# Designing a nanobody against a PNKP phosphatase domain: greasy helix, charged surroundings

The chemical problem here is a mixed surface. The target offers a helix with small and nonpolar side chains that a binder can cover, but acidic and basic residues are scattered among and around them. A good binder has to bury the greasy part without leaving those charges unanswered.

The target is a polynucleotide kinase PNKP phosphatase domain-containing protein from Alphaproteobacteria, and the sequence may be one domain of it. The binder is a nanobody of 122 residues. Nothing here was tested at the bench: the structures are computed, and each effect is called from how well a structure prediction model rates the interface.

Target sequence: MTNPAKPCVVFDVDGTLAEFDAGRLGHFVHGVEKQWDAFHDAMADAPLIAPVAKLMRRLKDSGETIVICSGRPRGWAEYTIAWLRKHDLPFDGIYLRAEDQDEASDPDVKRRALAEMKADGLIPWLVIDDRSSVVEAWRAEGLVCLQCAPGDF

Starting nanobody: QVQLQESGGGLVQAGGSLRLSCAVSGSISDINIMGWYRQAPGKQREFVASITSRGIIIYRDSVKGRFTISRDNAKNTVYLQMNSLKPEDTAVYYCNALRIRDRDDFDLYDYWGQGTQVTVSS

Co-folded model of the target and the binder:
């Protein structure tokens, strides 16, 4: 049986599935090591954006392959995964900010993640994201992207 | 290979307590997230609590303040202390372990126990 490329729907996390405070999160990763605990707590405790989560669950229930694509750091993946599991958010794949991309813009992180998805045999046909610069990057790659928030953050 | 064995389930009256145990074969330090899930008849399995290898603890909102997850690395065991039990807590409780292989690709390996029945009578 040939295993052709697998269509998927891609969801961003911060600003899309999870509420976030970009100023607070940036503050926690600069400075002394004890701020790491507060950074991890903020990622694990982010409130759910329920309407987007409802869409994701409906797509998964209908048989779609769901892929998470986020600018959150890959080296702390267990916090993002634990957050997704806390909210019973089903996913079939996850792509995060690589350790060598700490300084990269979110669009650059997402472009690399897209290349990795394609190398893994995934073909995104729909993307849900909130930030305008990232939405523009998805659309420049020829993908339909639904912008789920005002995008001026 | 990771194997999980739950114990400690049973019948208890509302307001009572139970302590679930999950014995882990292999090293618990190789596991990135240990967790408890539950499934009531006719419903989907749902998250209850988790503890990451770095000590972050997360609870389902409906059990926060009543349930406590903990681990004992010397005994390779994860616990769920369940206090102030309510009839809606009745379910089969499953232990879960997630191992994350963080190389160039991100591989997730889930391991599940067989489940232990918890029944809370009114």
């Amino acid at each position: 049986m040939t295993n052709p490329a697998k269509p998927c729907v891609v969801f961003d996390v911060d600003g899309t599935l999870a509420e976030f405070d970009a100023g607070r999160l940036g503050h926690f990763v600069h400075g002394v090591e004890k701020q790491w605990d507060a950074f991890h707590d903020a990622m694990a405790d982010a409130p759910l954006i329920a309407p987007v989560a409802k869409l994701m669950r409906r797509l998964k229930d209908s048989g779609e392959t769901i892929v998470i694509c986020s600018g959150r750091p890959r080296g702390w993946a267990e916090y993002t995964i634990a957050w997704l599991r806390k909210h019973d958010l089903p996913f079939d794949g996850i792509y995060l900010r690589a350790e060598d991309q700490d300084e990269a813009s979110d669009p650059d992180v997402k472009r690399r993640a897209l290349a990795e998805m394609k190398a893994d045999g995934l073909i995104p046909w729909l993307v849900i994201d909130d930030r305008s610069s990232v939405v523009e990057a998805w659309r420049a790659e020829g993908l339909v992207c639904l912008q789920c928030a005002p995008g001026d953050f | 290979q990771v194997q999980l064995q739950e114990s400690g389930g049973g019948l208890v009256q509302a307001g009572g307590s139970l302590r679930l145990s999950c014995a882990v074969s292999g090293s618990i330090s190789d596991i990135n997230i240990m967790g408890w899930y539950r499934q009531a008849p006719g419903k989907q399995r749902e998250f209850v609590a988790s503890i990451t290898s770095r000590g972050i603890i997360i609870y389902r909102d409906s059990v926060k303040g009543r349930f406590t997850i903990s681990r004992d690395n010397a005994k390779n065991t994860v616990y769920l202390q369940m206090n102030s039990l309510k009839p809606e807590d009745t379910a089969v409780y499953y232990c879960n372990a997630l191992r994350i292989r963080d190389r160039d690709d991100f591989d997730l390996y889930d391991y599940w126990g067989q489940g232990t029945q918890v029944t809370v009578s009114s």

Residues are numbered sequentially along each chain, not by an antibody scheme. On the target, Ala77, Glu78, Tyr79, Ile81, Ala82, Arg85 and Lys86 lie on helices, with Arg74, Gly75 and Trp76 in a loop just before. In the starting model, binder Ile33 (CDR1) covers target Glu78, Ile81 and Ala82, while CDR2 reaches toward Gly75, Trp76 and Glu78. CDR3 supplies both nonpolar contacts and a salt bridge from binder Asp110 to target Arg85. In the framework, binder Arg60 pairs with target Asp88, and Phe47 lies against target Arg85 and Lys86.

Each step below changes the template, meaning the best design so far.

## Step 1: Ser50→Trp

Ser50 sits in CDR2 and only grazes target Ala82. The mutation swaps a small polar side chain for the largest aromatic one.

The mutant is much less likely to bind, by the model, so the template keeps Ser50. Trp50 has no reliably predicted placement, so there are no new contacts to read. A plausible reason is size: there may be no room for so much bulk here.

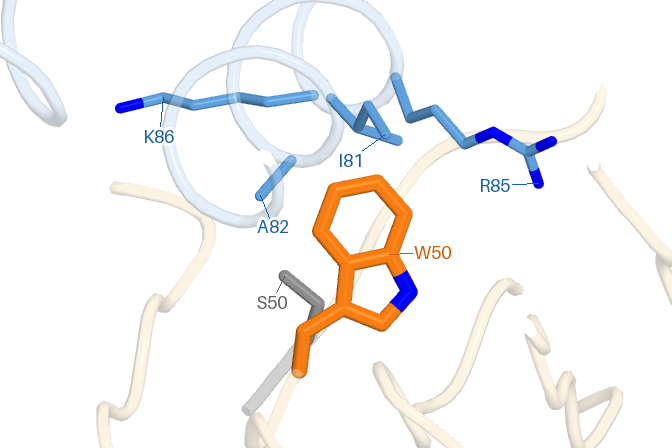
Close-up of Ser50→Trp, with the old side chain in gray, the new one in orange and target residues Ile81, Ala82, Arg85 and Lys86 in blue. Only one of the repeated predictions is pictured each time, with dashes for its possible hydrogen bonds; some don't hold up in repeat predictions, and the text doesn't count them.

## Step 2: Leu98→Tyr

Leu98, in CDR3, rests against target Arg85. Tyrosine is larger, aromatic and able to hydrogen-bond.

This mutation is computed to be unfavorable, and Leu98 stays. Yet Tyr98 touches target Ile81 as well as Arg85, binder Tyr37 gains a hydrogen bond to Arg85, and binder Ile100 reaches target Ala77. The contacts do not explain the result, a reminder that more contacts need not mean a better predicted interface.

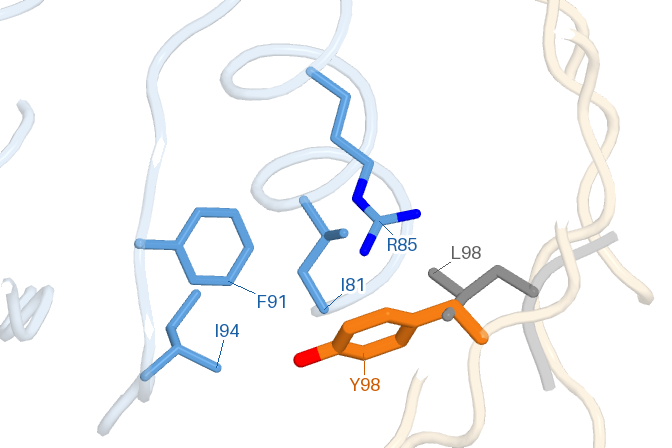
Close-up of Leu98→Tyr, with target residues Ile81, Arg85, Phe91 and Ile94 drawn.

## Step 3: Tyr59→Pro/Asp110→Val

Two mutations arrive together. Tyr59, in CDR2, makes only slight contact with target Lys86. Asp110, in CDR3, forms a salt bridge with target Arg85.

By the model, the double mutant is much less likely to bind, and neither change is kept. Neither new side chain is placed with confidence. Valine cannot replace the negative charge facing Arg85, which may contribute, but proline's share cannot be separated from it.

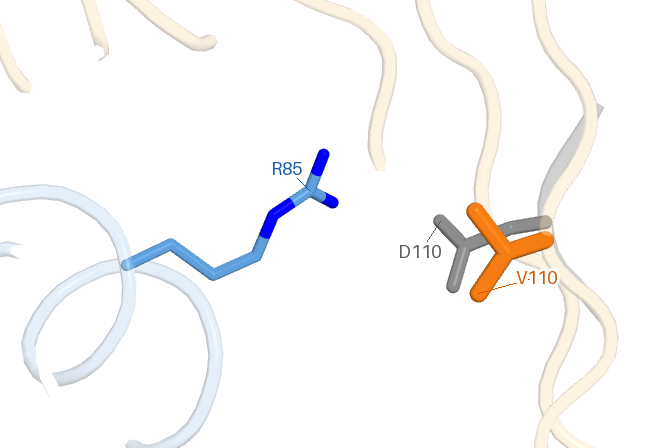
Close-up of Asp110→Val, with target residue Arg85 drawn.

## Step 4: Leu98→Ala

Back to Leu98 and its contact with target Arg85, this time with a cut to a much smaller nonpolar side chain.

The template remains unchanged, since the alanine version is less likely to bind, by the model. Ala98 barely reaches Arg85, and binder Ile33 loses its contact with target Ala82. The likely reason is that alanine offers too little nonpolar surface.

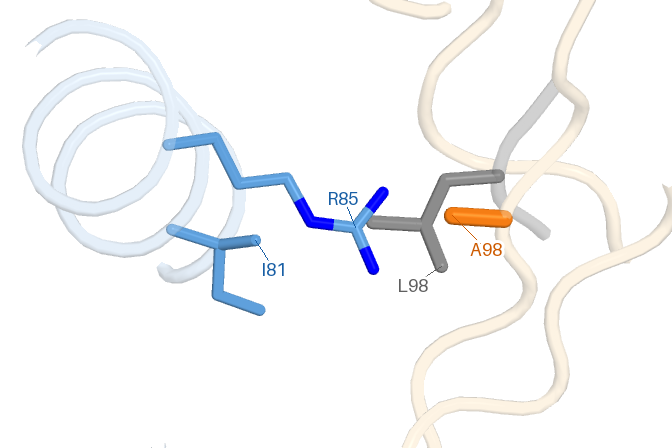
Close-up of Leu98→Ala, with target residues Ile81 and Arg85 drawn.

## Step 5: Arg103→Gly

Arg103 is in CDR3. Its backbone, not its side chain, hydrogen-bonds to target Arg74. Glycine removes the side chain altogether.

The mutation is computed to be favorable, and Gly103 joins the template. The backbone hydrogen bond is gone, leaving only faint contact with Arg74. Elsewhere, binder Leu98 now also meets target Ile81, and binder Ile100 gains target Ala77. One possible reason is relief of repulsion, as the old arginine brought a positive charge near another on the target.

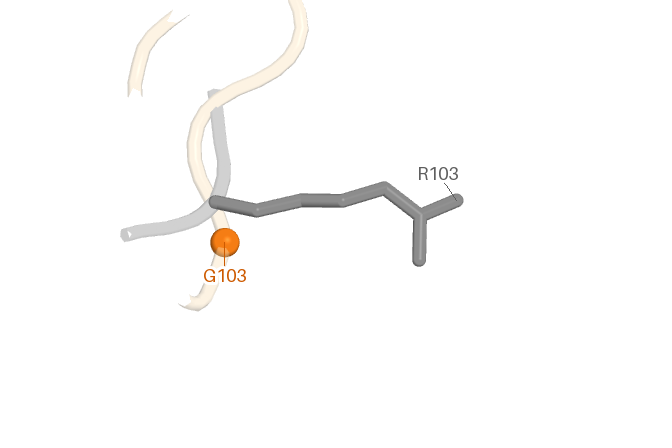
Close-up of Arg103→Gly, where no target residue is close enough to be drawn.

## Step 6: Phe106→Pro

Phe106, in CDR3, lies against target Arg74, Ala77 and Ile94. Proline is smaller, has no aromatic ring and stiffens the backbone.

Here the model sees a design much less likely to bind, so Phe106 stays. Pro106 keeps only a light touch on Arg74, and the salt bridge between binder Asp102 and target Arg74 disappears too. Losing the broad nonpolar surface of phenylalanine probably matters.

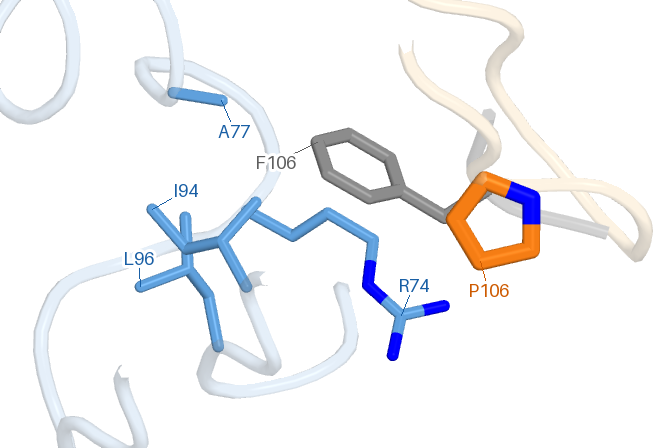
Close-up of Phe106→Pro, with target residues Arg74, Ala77, Ile94 and Leu96 drawn.

## Step 7: Ile33→Asn

Ile33, in CDR1, covers target Glu78, Ile81 and Ala82. Asparagine is similar in bulk but polar.

Asn33 is computed to be unfavorable, and the template holds on to isoleucine. The new side chain hydrogen-bonds to the backbone of target Glu78, and binder Asn32 and the backbone of binder Ser53 also gain hydrogen bonds to Glu78. However, the contacts with Ile81 and Ala82 vanish, and binder Arg54 no longer rests against Glu78. The polar gains probably do not repay the lost nonpolar cover.

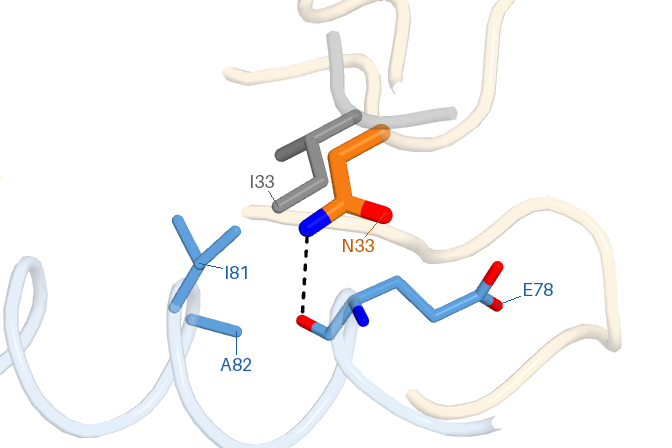
Close-up of Ile33→Asn, with target residues Glu78, Ile81 and Ala82 drawn.

## Step 8: Arg54→Phe

Arg54 is a busy CDR2 residue. Its side chain hydrogen-bonds to the backbone of target Gly75 and lies along target Trp76, Glu78 and Tyr79, while its own backbone hydrogen-bonds to Glu78.

With phenylalanine, the design is much less likely to bind, by the model, and Arg54 is retained. Phe54 still covers Trp76, Glu78 and Tyr79, but both hydrogen bonds are lost, as is the one from binder Thr52 to Glu78. A purely nonpolar side chain may suit this partly polar spot poorly.

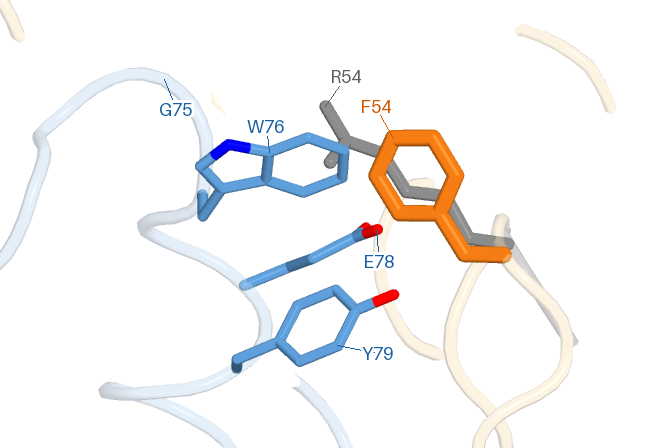
Close-up of Arg54→Phe, with target residues Gly75, Trp76, Glu78 and Tyr79 drawn.

## Step 9: Ser50→Glu/Asp102→Gln

Ser50 still makes only marginal contact with target Ala82. Asp102, in CDR3, forms a salt bridge with target Arg74, but it also sits near target Glu99, which carries the same charge.

The pair is computed to be strongly unfavorable, and both original residues stay. Glu50 does gain contact with Ala82 and a salt bridge with target Arg85, whereas Gln102 only brushes Arg74, Gly75 and Glu99. The contacts do not show which mutation does the harm, only that the new salt bridge does not rescue the pair.

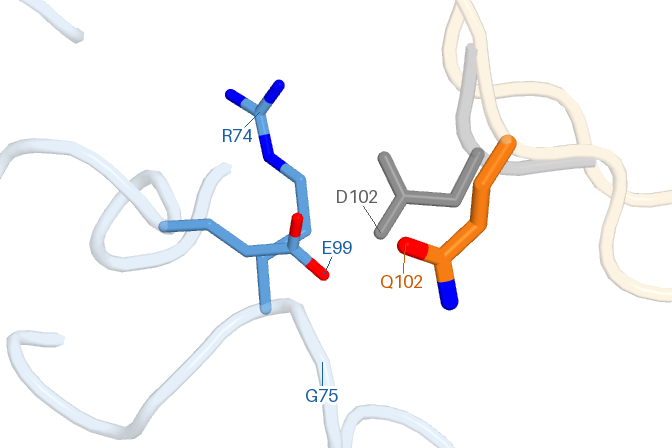
Close-up of Asp102→Gln, with target residues Arg74, Gly75 and Glu99 drawn.

## Step 10: Asn32→His

Asn32, in CDR1, lies at the margin of target Glu78. Histidine adds an aromatic ring.

By the model, the mutant is about as likely to bind as the template, which keeps Asn32. His32 rests more fully on Glu78, but binder Ser53 loses a hydrogen bond to Glu78 and binder Ile100 loses contact with target Ile81. These gains and losses may roughly cancel.

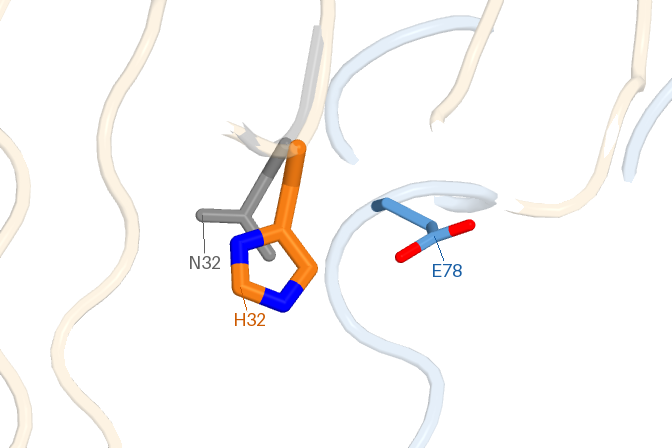
Close-up of Asn32→His, with target residue Glu78 drawn.

## Step 11: Arg54→Tyr

Arg54 comes up again, with the same contacts to target Gly75, Trp76, Glu78 and Tyr79. Tyrosine is aromatic like phenylalanine, but carries a hydroxyl group.

This time the prediction is essentially level, and the template keeps arginine. Tyr54 covers Trp76, Glu78 and Tyr79 while losing both of Arg54's hydrogen bonds. Binder Asn32 and the backbone of binder Ser53 gain hydrogen bonds to Glu78. Tyrosine's polar group may make it easier to accommodate here than phenylalanine.

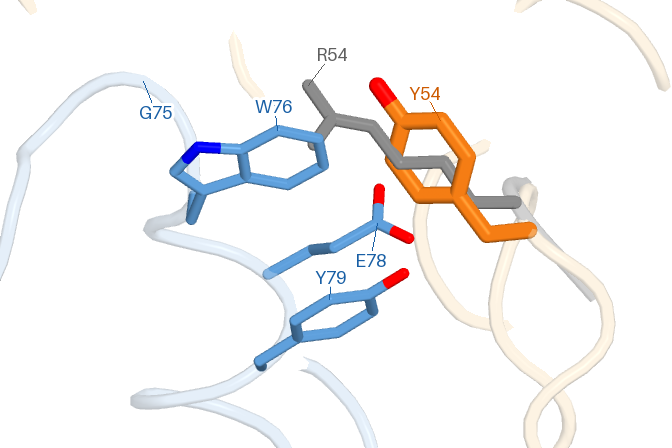
Close-up of Arg54→Tyr, with target residues Gly75, Trp76, Glu78 and Tyr79 drawn.

## Step 12: Thr52→Ile

Thr52, in CDR2, both hydrogen-bonds to target Glu78 and lies against it. Isoleucine gives up the hydroxyl for a larger nonpolar side chain.

The isoleucine version is more likely to bind, by the model, and Ile52 enters the template beside Gly103. It touches target Glu78, Tyr79 and Ala82. Binder Asn32 now hydrogen-bonds to Glu78 and binder Gln44 to target Asp61, though binder Ile100 loses Ile81 and binder Leu108 loses target Phe91. The wider nonpolar contact is a reasonable explanation, with Asn32 still serving Glu78's polar side.

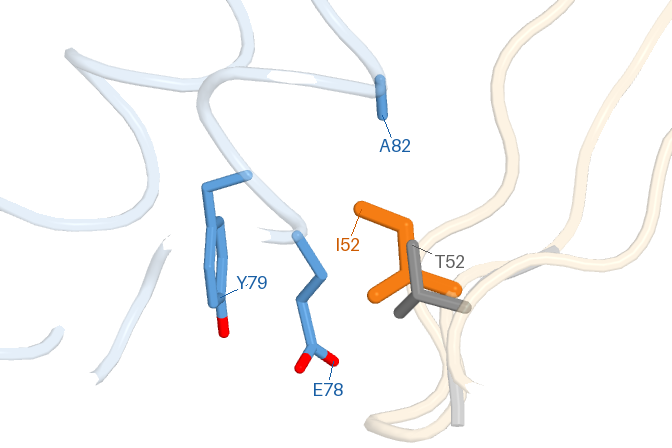
Close-up of Thr52→Ile, with target residues Glu78, Tyr79 and Ala82 drawn.

## Step 13: Ile58→Tyr/Asp102→Leu

Ile58, in CDR2, rests on target Ala82 and Lys86. Asp102 has its salt bridge with target Arg74 and its unfavorable neighbor, target Glu99. One mutation adds a polar aromatic ring, while the other trades charge for a nonpolar side chain.

Together they are computed to be favorable, and both are carried forward. Tyr58 touches target Ala44, Ala82, Trp83 and Lys86 and hydrogen-bonds to the backbone of Ala44. Leu102 still lies against Arg74, without the salt bridge. Binder Arg54 gains a salt bridge with target Asp37, and binder Phe106 reaches target Leu96, while Ile52 loses Ala82 and Leu98 loses Arg85. Tyrosine's extra reach and the removal of like charges near Glu99 could both help, but their shares are unknown.

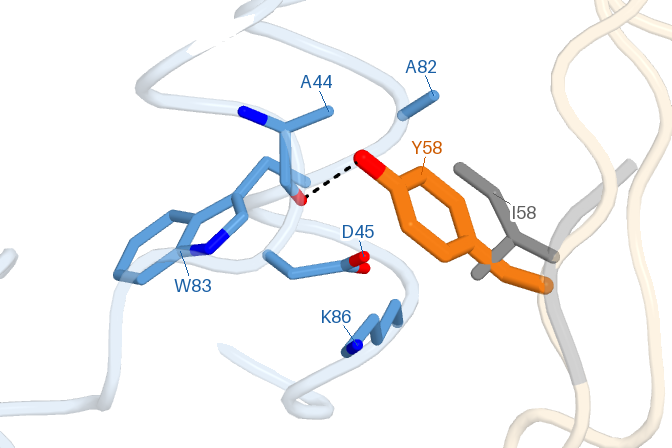
Close-up of Ile58→Tyr, with target residues Ala44, Asp45, Ala82, Trp83 and Lys86 drawn.

## Step 14: Gly103→Asn

Gly103, introduced earlier in CDR3, comes only marginally near target Glu99. Asparagine restores a side chain, polar but uncharged.

The model finds no real difference, and glycine stays. Asn103 has no lasting contact with the target, which fits a position where a small neutral side chain matters little.

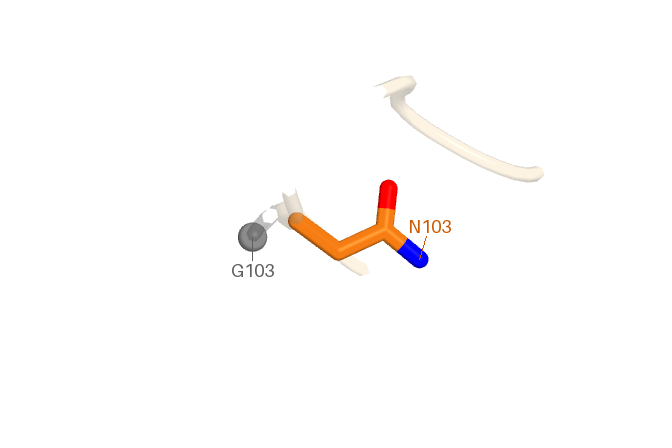
Close-up of Gly103→Asn, where no target residue is close enough to be drawn.

## Step 15: Asn96→Glu

Asn96, in CDR3, hydrogen-bonds to target Arg85. Glutamate offers a full negative charge instead.

The predicted likelihood of binding is nearly unchanged, so the template retains Asn96. Glu96 forms a salt bridge with Arg85 in place of the hydrogen bond. Because binder Asp110 already pairs with that arginine, a second acid may add little.

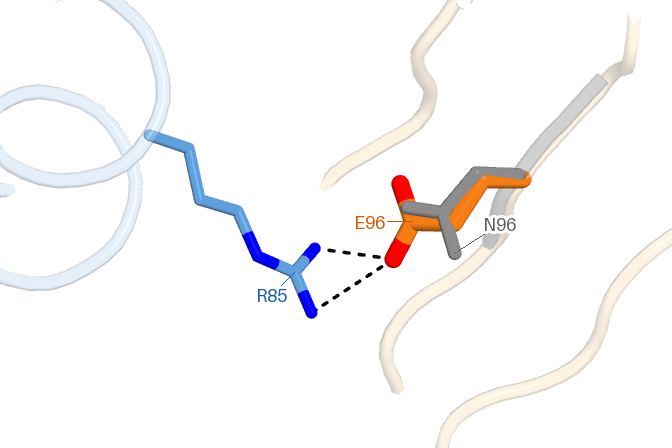
Close-up of Asn96→Glu, with target residue Arg85 drawn.

## The resulting design

The best design carries Thr52→Ile, Ile58→Tyr, Asp102→Leu and Arg103→Gly. It is much more likely to bind than the starting nanobody, by the model, and its interface is predicted with confidence. Whether it binds in reality is unknown.

Final nanobody: QVQLQESGGGLVQAGGSLRLSCAVSGSISDINIMGWYRQAPGKQREFVASIISRGIIYYRDSVKGRFTISRDNAKNTVYLQMNSLKPEDTAVYYCNALRIRLGDDFDLYDYWGQGTQVTVSS

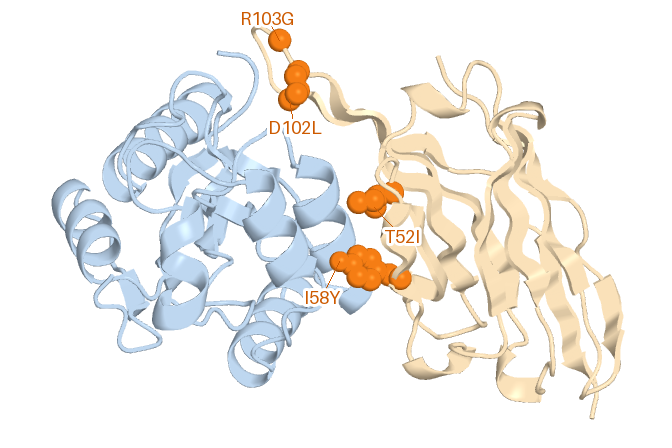
The whole final complex, with the target in pale blue, the binder in pale orange and the side chains that differ from the start shown as orange spheres.

## What this target wants from a binder

The predictions favor nonpolar cover over the target helix around Ala77, Ile81 and Ala82. Binder position 33 calls for a nonpolar side chain such as isoleucine, since asparagine loses ground despite new hydrogen bonds. Position 52 also favors isoleucine, over threonine. At position 98, leucine is preferred to both alanine and tyrosine, though both were tried before Gly103 was in place. Phe106 covers Arg74, Ala77 and Leu96 in the final model; proline is a poor substitute, but no other replacement was tried.

The charged rim needs partners. Arg54 answers Asp37 and the Gly75 backbone; tyrosine is predicted to do about as well there, but phenylalanine much worse, so some polar character seems useful. For target Arg85, asparagine and glutamate are equivalent at position 96. Asp110 also pairs with Arg85, and losing it is a risk, although its removal was tested only alongside Tyr59→Pro. Arg60 pairs with target Asp88 and was never varied.

Tyr58 and Leu102 are favored as a pair, with individual credit unresolved. Position 103 prefers glycine to arginine, and asparagine is about equal to glycine. Asn32 and histidine are likewise interchangeable by prediction.

What the predictions advise against is tryptophan at position 50, where glutamate also did badly, though only together with Asp102→Gln. More broadly, an added hydrogen bond or salt bridge is not a reliable gain here, particularly when it costs nonpolar cover.